Student: The target is a bacterial ClpX-type ZB domain-containing protein: MNSPNEDDWRITGQEKYLDGAVLELREYFPPSAEWEHDHCEFCWSKFCRSNEAECLHEGYVTEDGKHWICSNCFKDFQDRFHFSLKQI

The starting nanobody, numbered sequentially along its chain, is: QVQLVESGGGLVQAGGSLRLSCAASGFTEDIIAYNWFRRAPGKEREFVAAIDVEDGKTFYTDSVQGRFTISRDHAKNTVSLQMNSLRPEDTAVYYCAAKDFRNGRSRVYWGQGTRVTVSA

Backbone model:
Amino acid sequence: MNSPNEDDWRITGQEKYLDGAVLELREYFPPSAEWEHDHCEFCWSKFCRSNEAECLHEGYVTEDGKHWICSNCFKDFQDRFHFSLKQI
Amino acid sequence: QVQLVESGGGLVQAGGSLRLSCAASGFTEDIIAYNWFRRAPGKEREFVAAIDVEDGKTFYTDSVQGRFTISRDHAKNTVSLQMNSLRPEDTAVYYCAAKDFRNGRSRVYWGQGTRVTVSA
């Protein structure tokens, strides 16, 4: 953010498991009732069902459902991580 | 599974210093990064500082660069934020957070926060 364009506090090695990922824009639903929220893989913003002000209700998710990415981080990192969208 | 407890907050005059600590417990072996965030009254939570566990690389938001230092004591599972040259604008609740990665999945854990008040 305040460094050369390759230095970003949001990047912590995710390219090992997210490079080239196929993502789909989805409304956020947790995988079970006891799983109340997830976080963006990059900025740690919260995904949940509640209406609290800091809760995201949609984002980009990997095909296996394990990794959620907010819209801002999708825009920022799409080219760097070679993200593609599930067929439209 | 991971618990984070912040300490070291308090009241300090502008120009002063404080050192915040964050003690991690539970299954800490898979933690890959620690962050400090802060929330001033009536504002959204903002990023302050981060440290990568693997390579020790650190990051800071512009307004604290050169004044704050994040550091990690691996043996004690403790992350610290040394805050120097404090300004009234640094007044906020400071949150420690950690991210793990295990079995192809990551999670973020948050502490309850410690209040820092910087008086003019």
């Amino acid at each position: 953010m305040n460094s050369p364009n390759e230095d970003d506090w949001r990047i912590t090695g995710q390219e090992k498991y997210l490079d080239g990922a196929v993502l789909e824009l989805r409304e956020y639903f947790p995988p079970s009732a006891e799983w109340e929220h997830d976080h963006c893989e990059f900025c740690w913003s919260k995904f949940c069902r509640s209406n609290e002000a800091e809760c995201l209700h949609e984002g980009y998710v990997t095909e296996d459902g394990k990794h959620w990415i907010c819209s801002n981080c999708f825009k920022d990192f799409q080219d760097r991580f070679h993200f593609s969208l599930k067929q439209i | 599974q991971v618990q984070l407890v912040e300490s070291g907050g308090g009241l300090v005059q502008a120009g002063g210093s404080l050192r915040l600590s964050c003690a991690a417990s539970g299954f800490t072996e898979d933690i890959i990064a620690y962050n400090w965030f802060r929330r001033a009254p009536g504002k959204e939570r903002e990023f302050v500082a981060a440290i990568d566990v693997e390579d020790g690389k650190t990051f800071y938001t512009d307004s604290v660069q050169g004044r704050f230092t994040i550091s990690r004591d691996h043996a004690k599972n403790t992350v610290s934020l040394q805050m120097n040259s404090l300004r009234p604008e640094d007044t906020a609740v400071y949150y420690c957070a950690a991210k793990d990665f295990r079995n192809g999945r990551s999670r973020v854990y948050w502490g309850q926060g410690t209040r820092v008040t910087v008086s003019a």

Tutor: Every structure and effect here is predicted, and nothing is measured.

Student: Binder K57 forms a salt bridge with target D7, while binder K99 bonds to target E41 and rests against W44. Does K57H+K99W make this a weaker binder?

Tutor: Yes, it is predicted to be weaker. No reliable pose emerges. Losing both positive charges may matter, but neither replacement can be blamed alone.

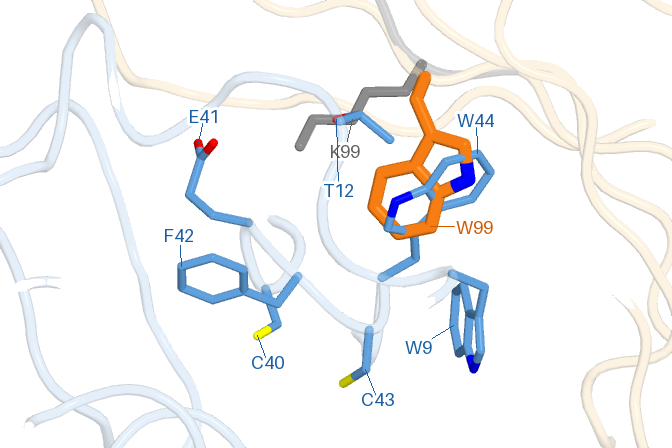
K99W is overlaid on the parent's pose near target E41 and W44, with the old side chain gray, the new one orange and target residues blue. Throughout, dashed lines are the polar contacts of just the one model drawn; the discussion ignores those that don't recur across predictions.

Student: Binder F101 touches target Y17, and binder V108 touches target H39 and W44. What is the expected outcome of F101A+V108H?

Tutor: Probably diminished binding. The complex is uncertain, so lost hydrophobic packing is only a possible cause.

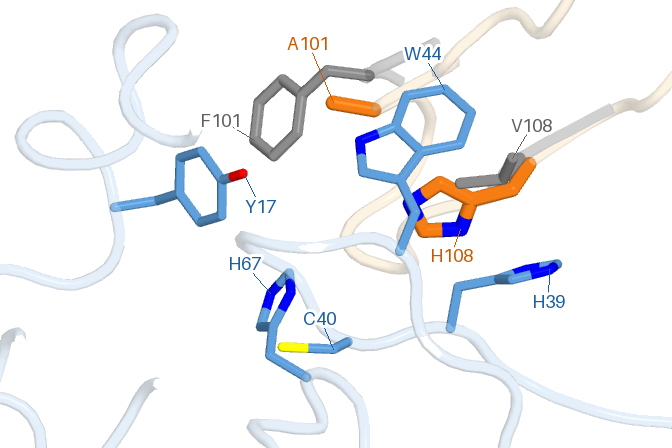
F101A and V108H are shown with target Y17, H39 and W44.

Student: Binder S106 hydrogen-bonds to target E41. After S106T, how well does the nanobody bind?

Tutor: Probably less well than before. There is no dependable structure to explain the cost of the extra methyl group.

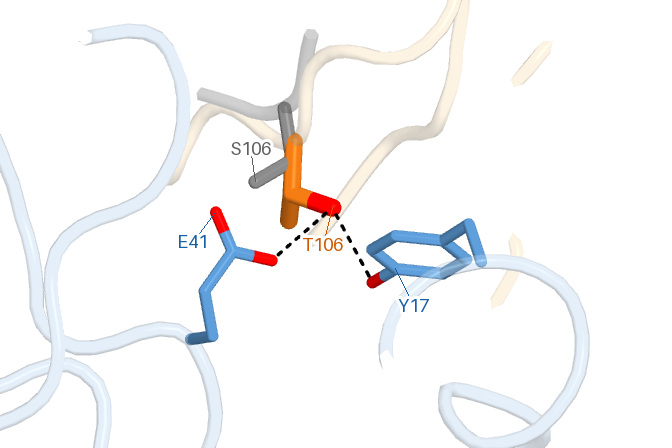
S106T is shown with target Y17 and E41.

Student: I only have budget for variants that improve binding. Does V108F, at the CDR3 position against target H39 and W44, qualify?

Tutor: It qualifies; predicted binding goes up, making this the parent for the next step. The ring keeps both partners and may fill the space more fully. Elsewhere, binder R45 gains a backbone hydrogen bond to target E54, and binder A33 loses its packing against target W44.

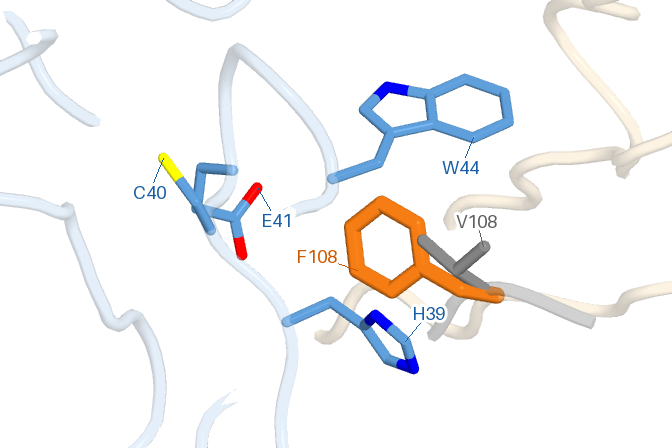
V108F is shown with target H39, E41 and W44.

Student: Binder F59 lies against target N2, D7, D8 and W9. Would you estimate that F59L strengthens, weakens or preserves binding?

Tutor: Weakens it greatly, by this estimate. Leucine keeps only D7 and W9. Binder N35 also loses target W9, and the new R45 bond disappears. This target loop may prefer a flat ring.

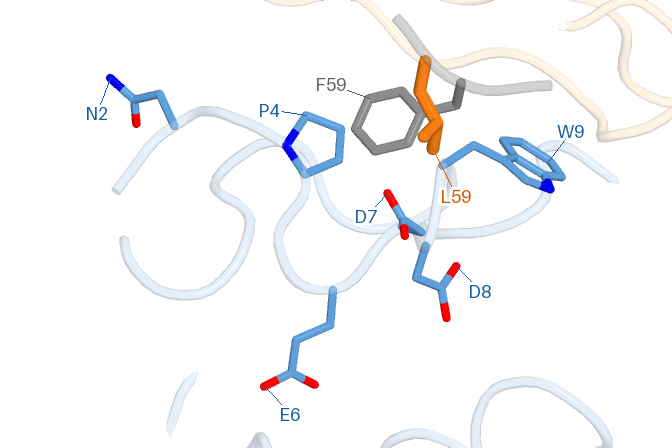
F59L is shown with target N2, D7, D8 and W9.

Student: Binder N35, in CDR1, touches target W9 and W44. Does N35I weaken binding?

Tutor: Yes, it is predicted to be much weaker. Isoleucine retains only W44. A branched, nonpolar side chain may fit this spot poorly.

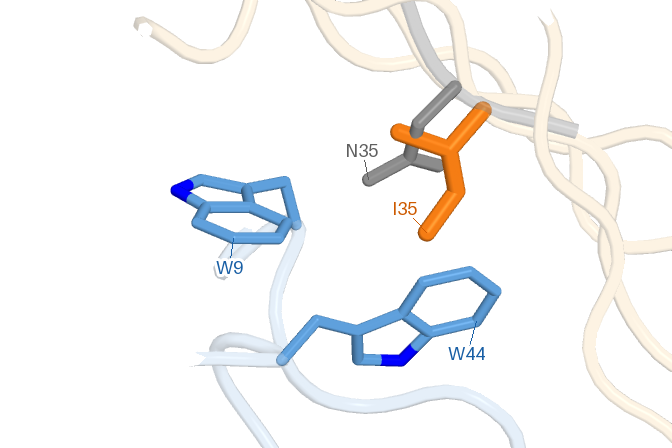
N35I is shown with target W9 and W44.

Student: Binder E54 has no stable contact in this parent, and F101 touches target Y17. What should I expect from E54L+F101A?

Tutor: Probably diminished binding. Neither new residue holds a contact. Losing the packing against Y17 is a plausible cause, though this step doesn't isolate it.

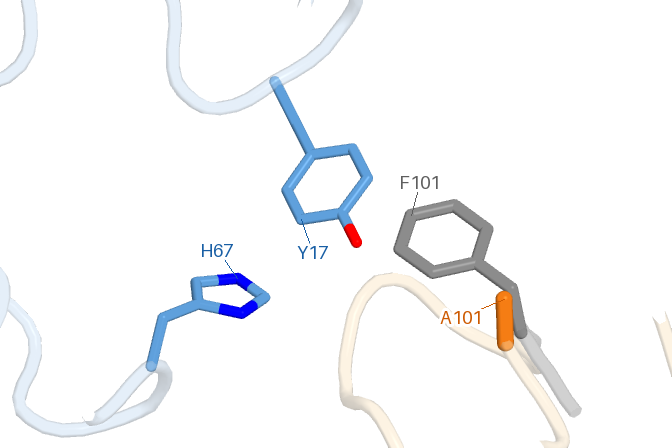
F101A is shown with target Y17 and H67.

Student: Back to binder F59, against target N2, D7, D8 and W9. How well does F59H bind?

Tutor: Probably about as well as the parent, which stays. Histidine keeps D7, D8 and W9. Given leucine's result, this suggests that ring shape matters more than hydrophobicity.

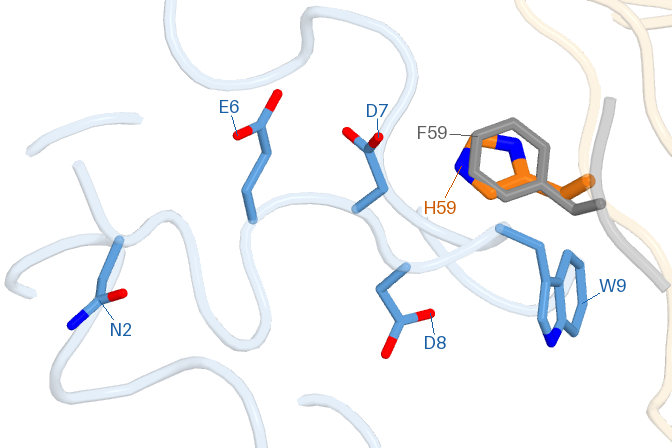
F59H is shown with target D7, D8 and W9.

Student: Binder A98 only grazes target W44. Does A98W qualify for my budget?

Tutor: It doesn't; predicted binding falls sharply. The nanobody has no convincing placement, perhaps because tryptophan crowds the base of CDR3.

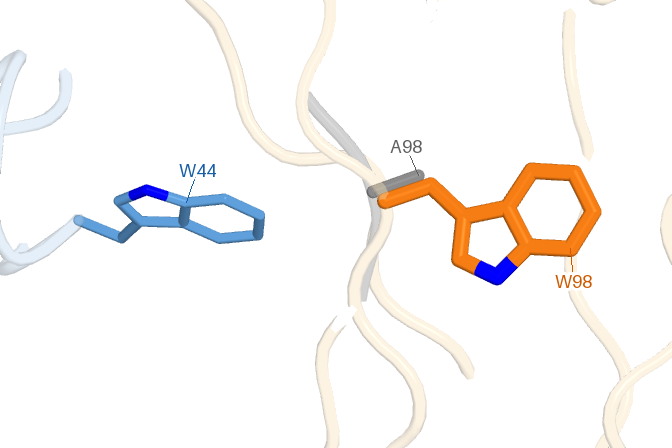
A98W is overlaid on the parent's pose beside target W44.

Student: Binder K99 makes a salt bridge with target E41, hydrogen-bonds to its backbone and leans on W44. What is your estimate for K99I?

Tutor: It weakens binding greatly, by this estimate. No trustworthy pose remains. Isoleucine can make neither polar interaction, which probably also applies to the earlier tryptophan.

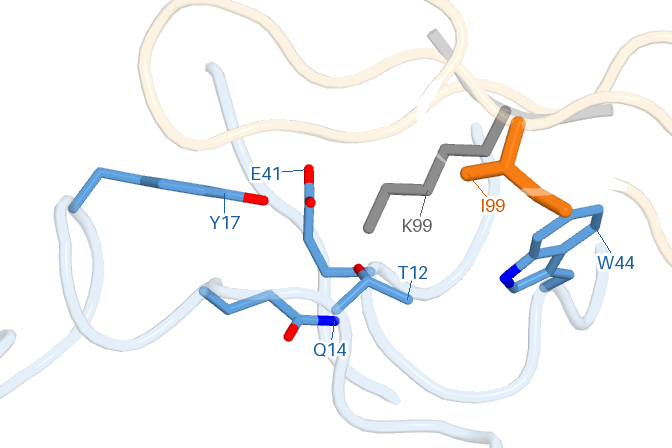
K99I is overlaid on the parent's pose near target Y17, E41 and W44.

Student: Binder D52 has no lasting contact, while F108 presses against target H39 and W44. Does D52S+F108G make a weaker binder?

Tutor: Yes, far weaker in the prediction, with no settled pose. Removing the ring probably leaves a gap, although D52S may contribute.

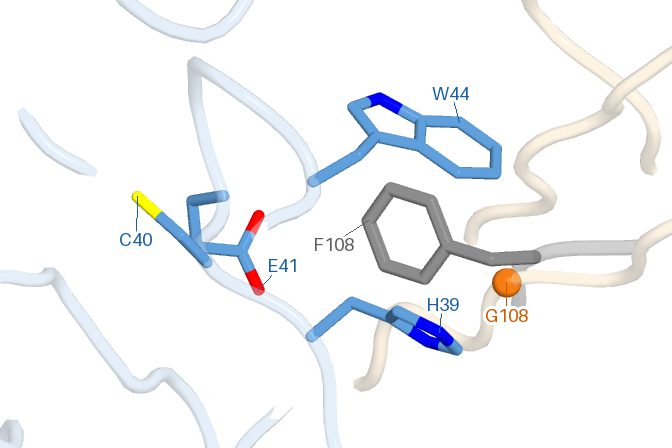
F108G is shown with target H39 and W44.

Student: Binder A33 just brushes target T12 and W44, and binder S106 bonds to target E41. What is the expected outcome of A33V+S106T?

Tutor: Probably improved binding, so this becomes the parent. Valine packs against T12 and W44. Threonine keeps the hydrogen bond and adds packing with target Y17 and E41. Binder W110 gains a hydrogen bond to target H39, while binder N35 loses target W9. A closer fit may explain the gain. S106T alone scores worse in the starting design, but the parent differs here, so neither replacement gets sole credit.

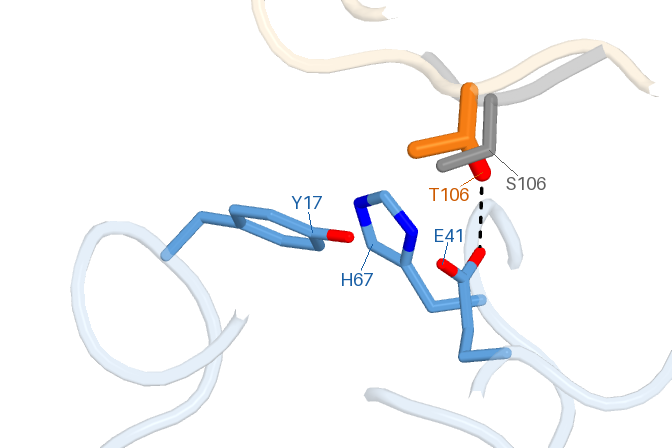
S106T is shown with target Y17, E41 and H67.

Student: Binder F101 still rests on target Y17. After F101L, how is binding?

Tutor: Probably about the same, and the parent keeps F101. Leucine also reaches Y17, so an aromatic ring seems optional here.

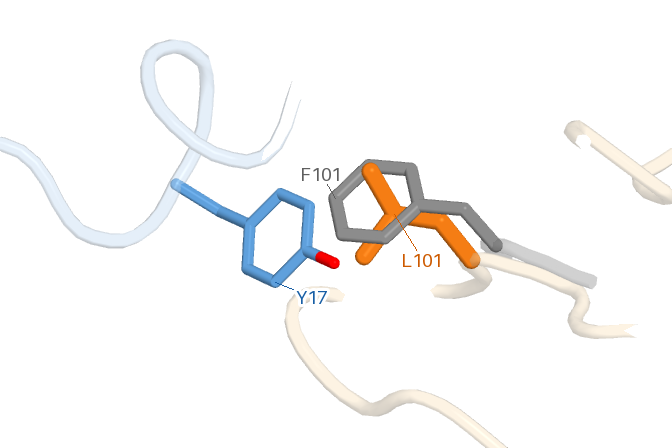
F101L is shown with target Y17.

Student: Binder I32 hardly reaches target T12. Is I32L worth my budget?

Tutor: It isn't; predicted binding is flat. Leucine makes no stable contact. Binder K99 trades its hydrogen bond to target Y17 and salt bridge with E41 for a hydrogen bond to T12, and binder T106 loses target Y17. Those contacts can apparently shift at little cost.

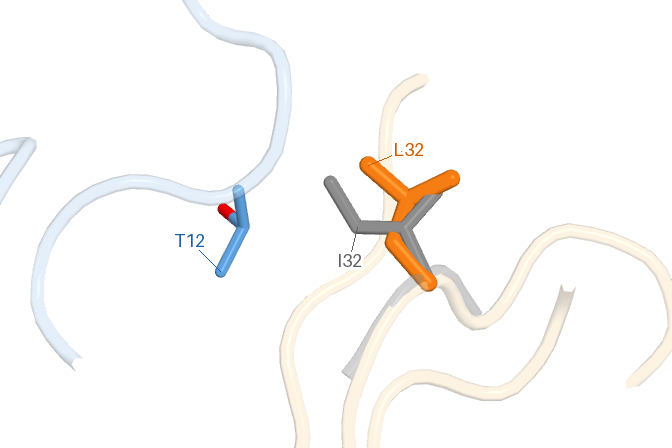
I32L is shown with target T12.

Student: Binder N35 now touches only target W44. Does N35R strengthen, weaken or preserve binding?

Tutor: Strengthens, by this estimate, and it joins the parent. Arginine lies against target W9 and W44 and hydrogen-bonds to the backbones of W9 and F42. Its length probably lets it pack between the rings while its tip reaches backbone oxygens.

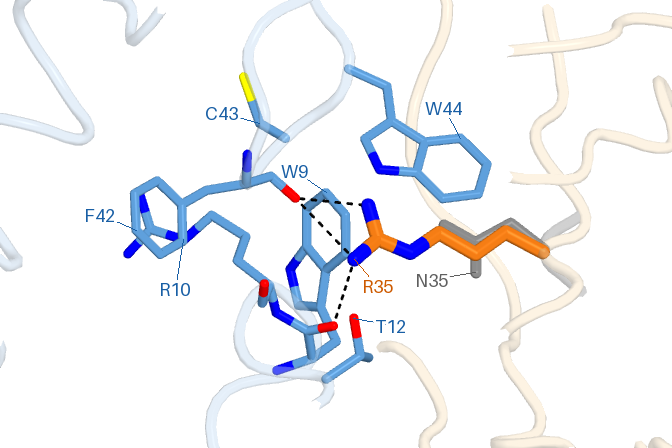
N35R is shown with target W9, F42 and W44.

Student: Binder V33 sits against target T12 and W44. Does V33L weaken binding?

Tutor: Yes, it is modelled as weaker. Leucine keeps both partners, but binder E54 and K57 lose their salt bridges to target K16 and D7, and binder K99 loses its bond to the target E41 backbone. The extra bulk may nudge the nanobody out of place.

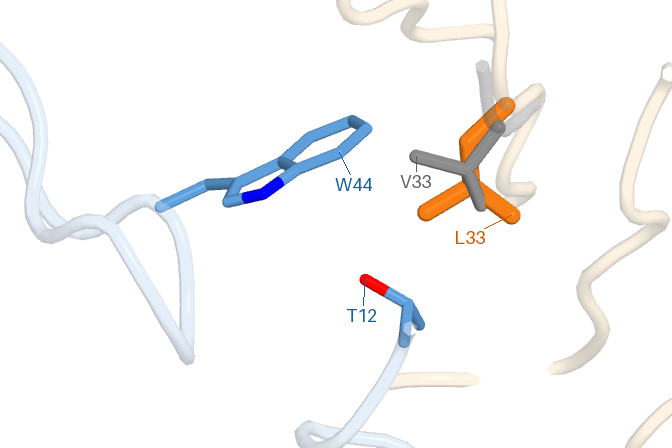
V33L is shown with target T12 and W44.

Student: Binder R35 bonds to the target backbone at W9 and F42 and touches W9 and W44, while binder A98 skims W44. What is the expected outcome of R35Y+A98T?

Tutor: Probably diminished binding. Tyrosine touches both tryptophans and hydrogen-bonds to W44, but lacks the backbone bonds, which may be the cost. Threonine still only skims W44. Binder V33 and K99 stop packing against target W44, and K99 loses its bond to target Y17.

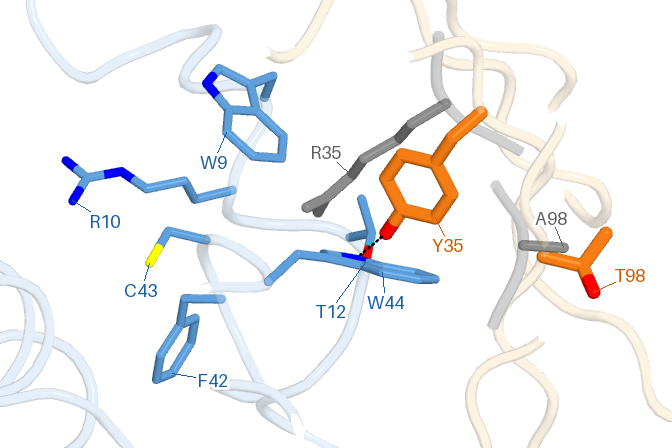
R35Y and A98T are shown with target W9, F42 and W44.

Student: Starting from those same arginine contacts, how well does R35Y alone bind?

Tutor: Probably far less well than the parent. Tyrosine makes the same contacts as in the pair, again suggesting that the backbone bonds matter. Binder R105 gains target W35, but binder V33 loses target W44, and binder K99 loses its bond to target Y17 and salt bridge with E41. A98T seems to soften the loss, though the contacts don't clearly say why.

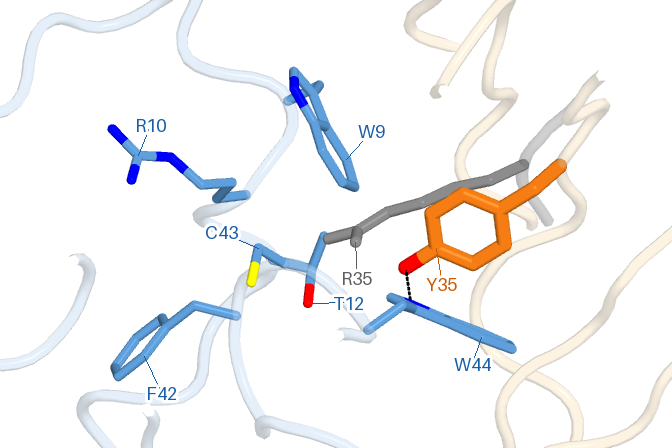
R35Y is shown with target W9, F42 and W44.

Student: Which design comes out best overall?

Tutor: The one with A33V+N35R+S106T+V108F, which has a confidently modelled interface and is predicted to bind far better than the start: QVQLVESGGGLVQAGGSLRLSCAASGFTEDIIVYRWFRRAPGKEREFVAAIDVEDGKTFYTDSVQGRFTISRDHAKNTVSLQMNSLRPEDTAVYYCAAKDFRNGRTRFYWGQGTRVTVSA

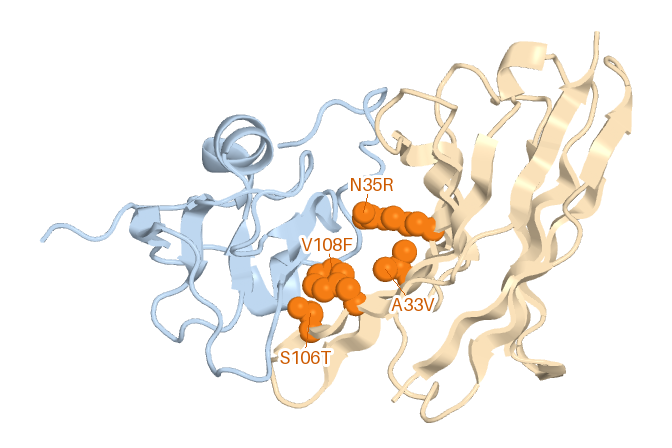
The final complex shows the target in pale blue and the binder in pale orange, with side chains that differ from the start as orange spheres.

Student: What does this target want from a binder?

Tutor: The predictions favor close packing around target W9 and W44. Binder R35 and F37 touch both, F47 and F59 cover W9, and V33, A97, K99, F108 and W110 surround W44. They also favor long, positively charged hydrogen-bond donors: arginine at binder position 35 for the target backbone, and lysine at 99 for target E41.

Elsewhere on the binder, they favor phenylalanine at 108, a flat ring at 59, a sizeable hydrophobic side chain at 101, and valine at 33 together with threonine at 106. They argue against leucine at 33 or 59, isoleucine or tyrosine at 35, tryptophan at 98 and giving up K99. Stripping the side chain at 101 or 108 also looks unfavorable, though that evidence comes only from paired replacements.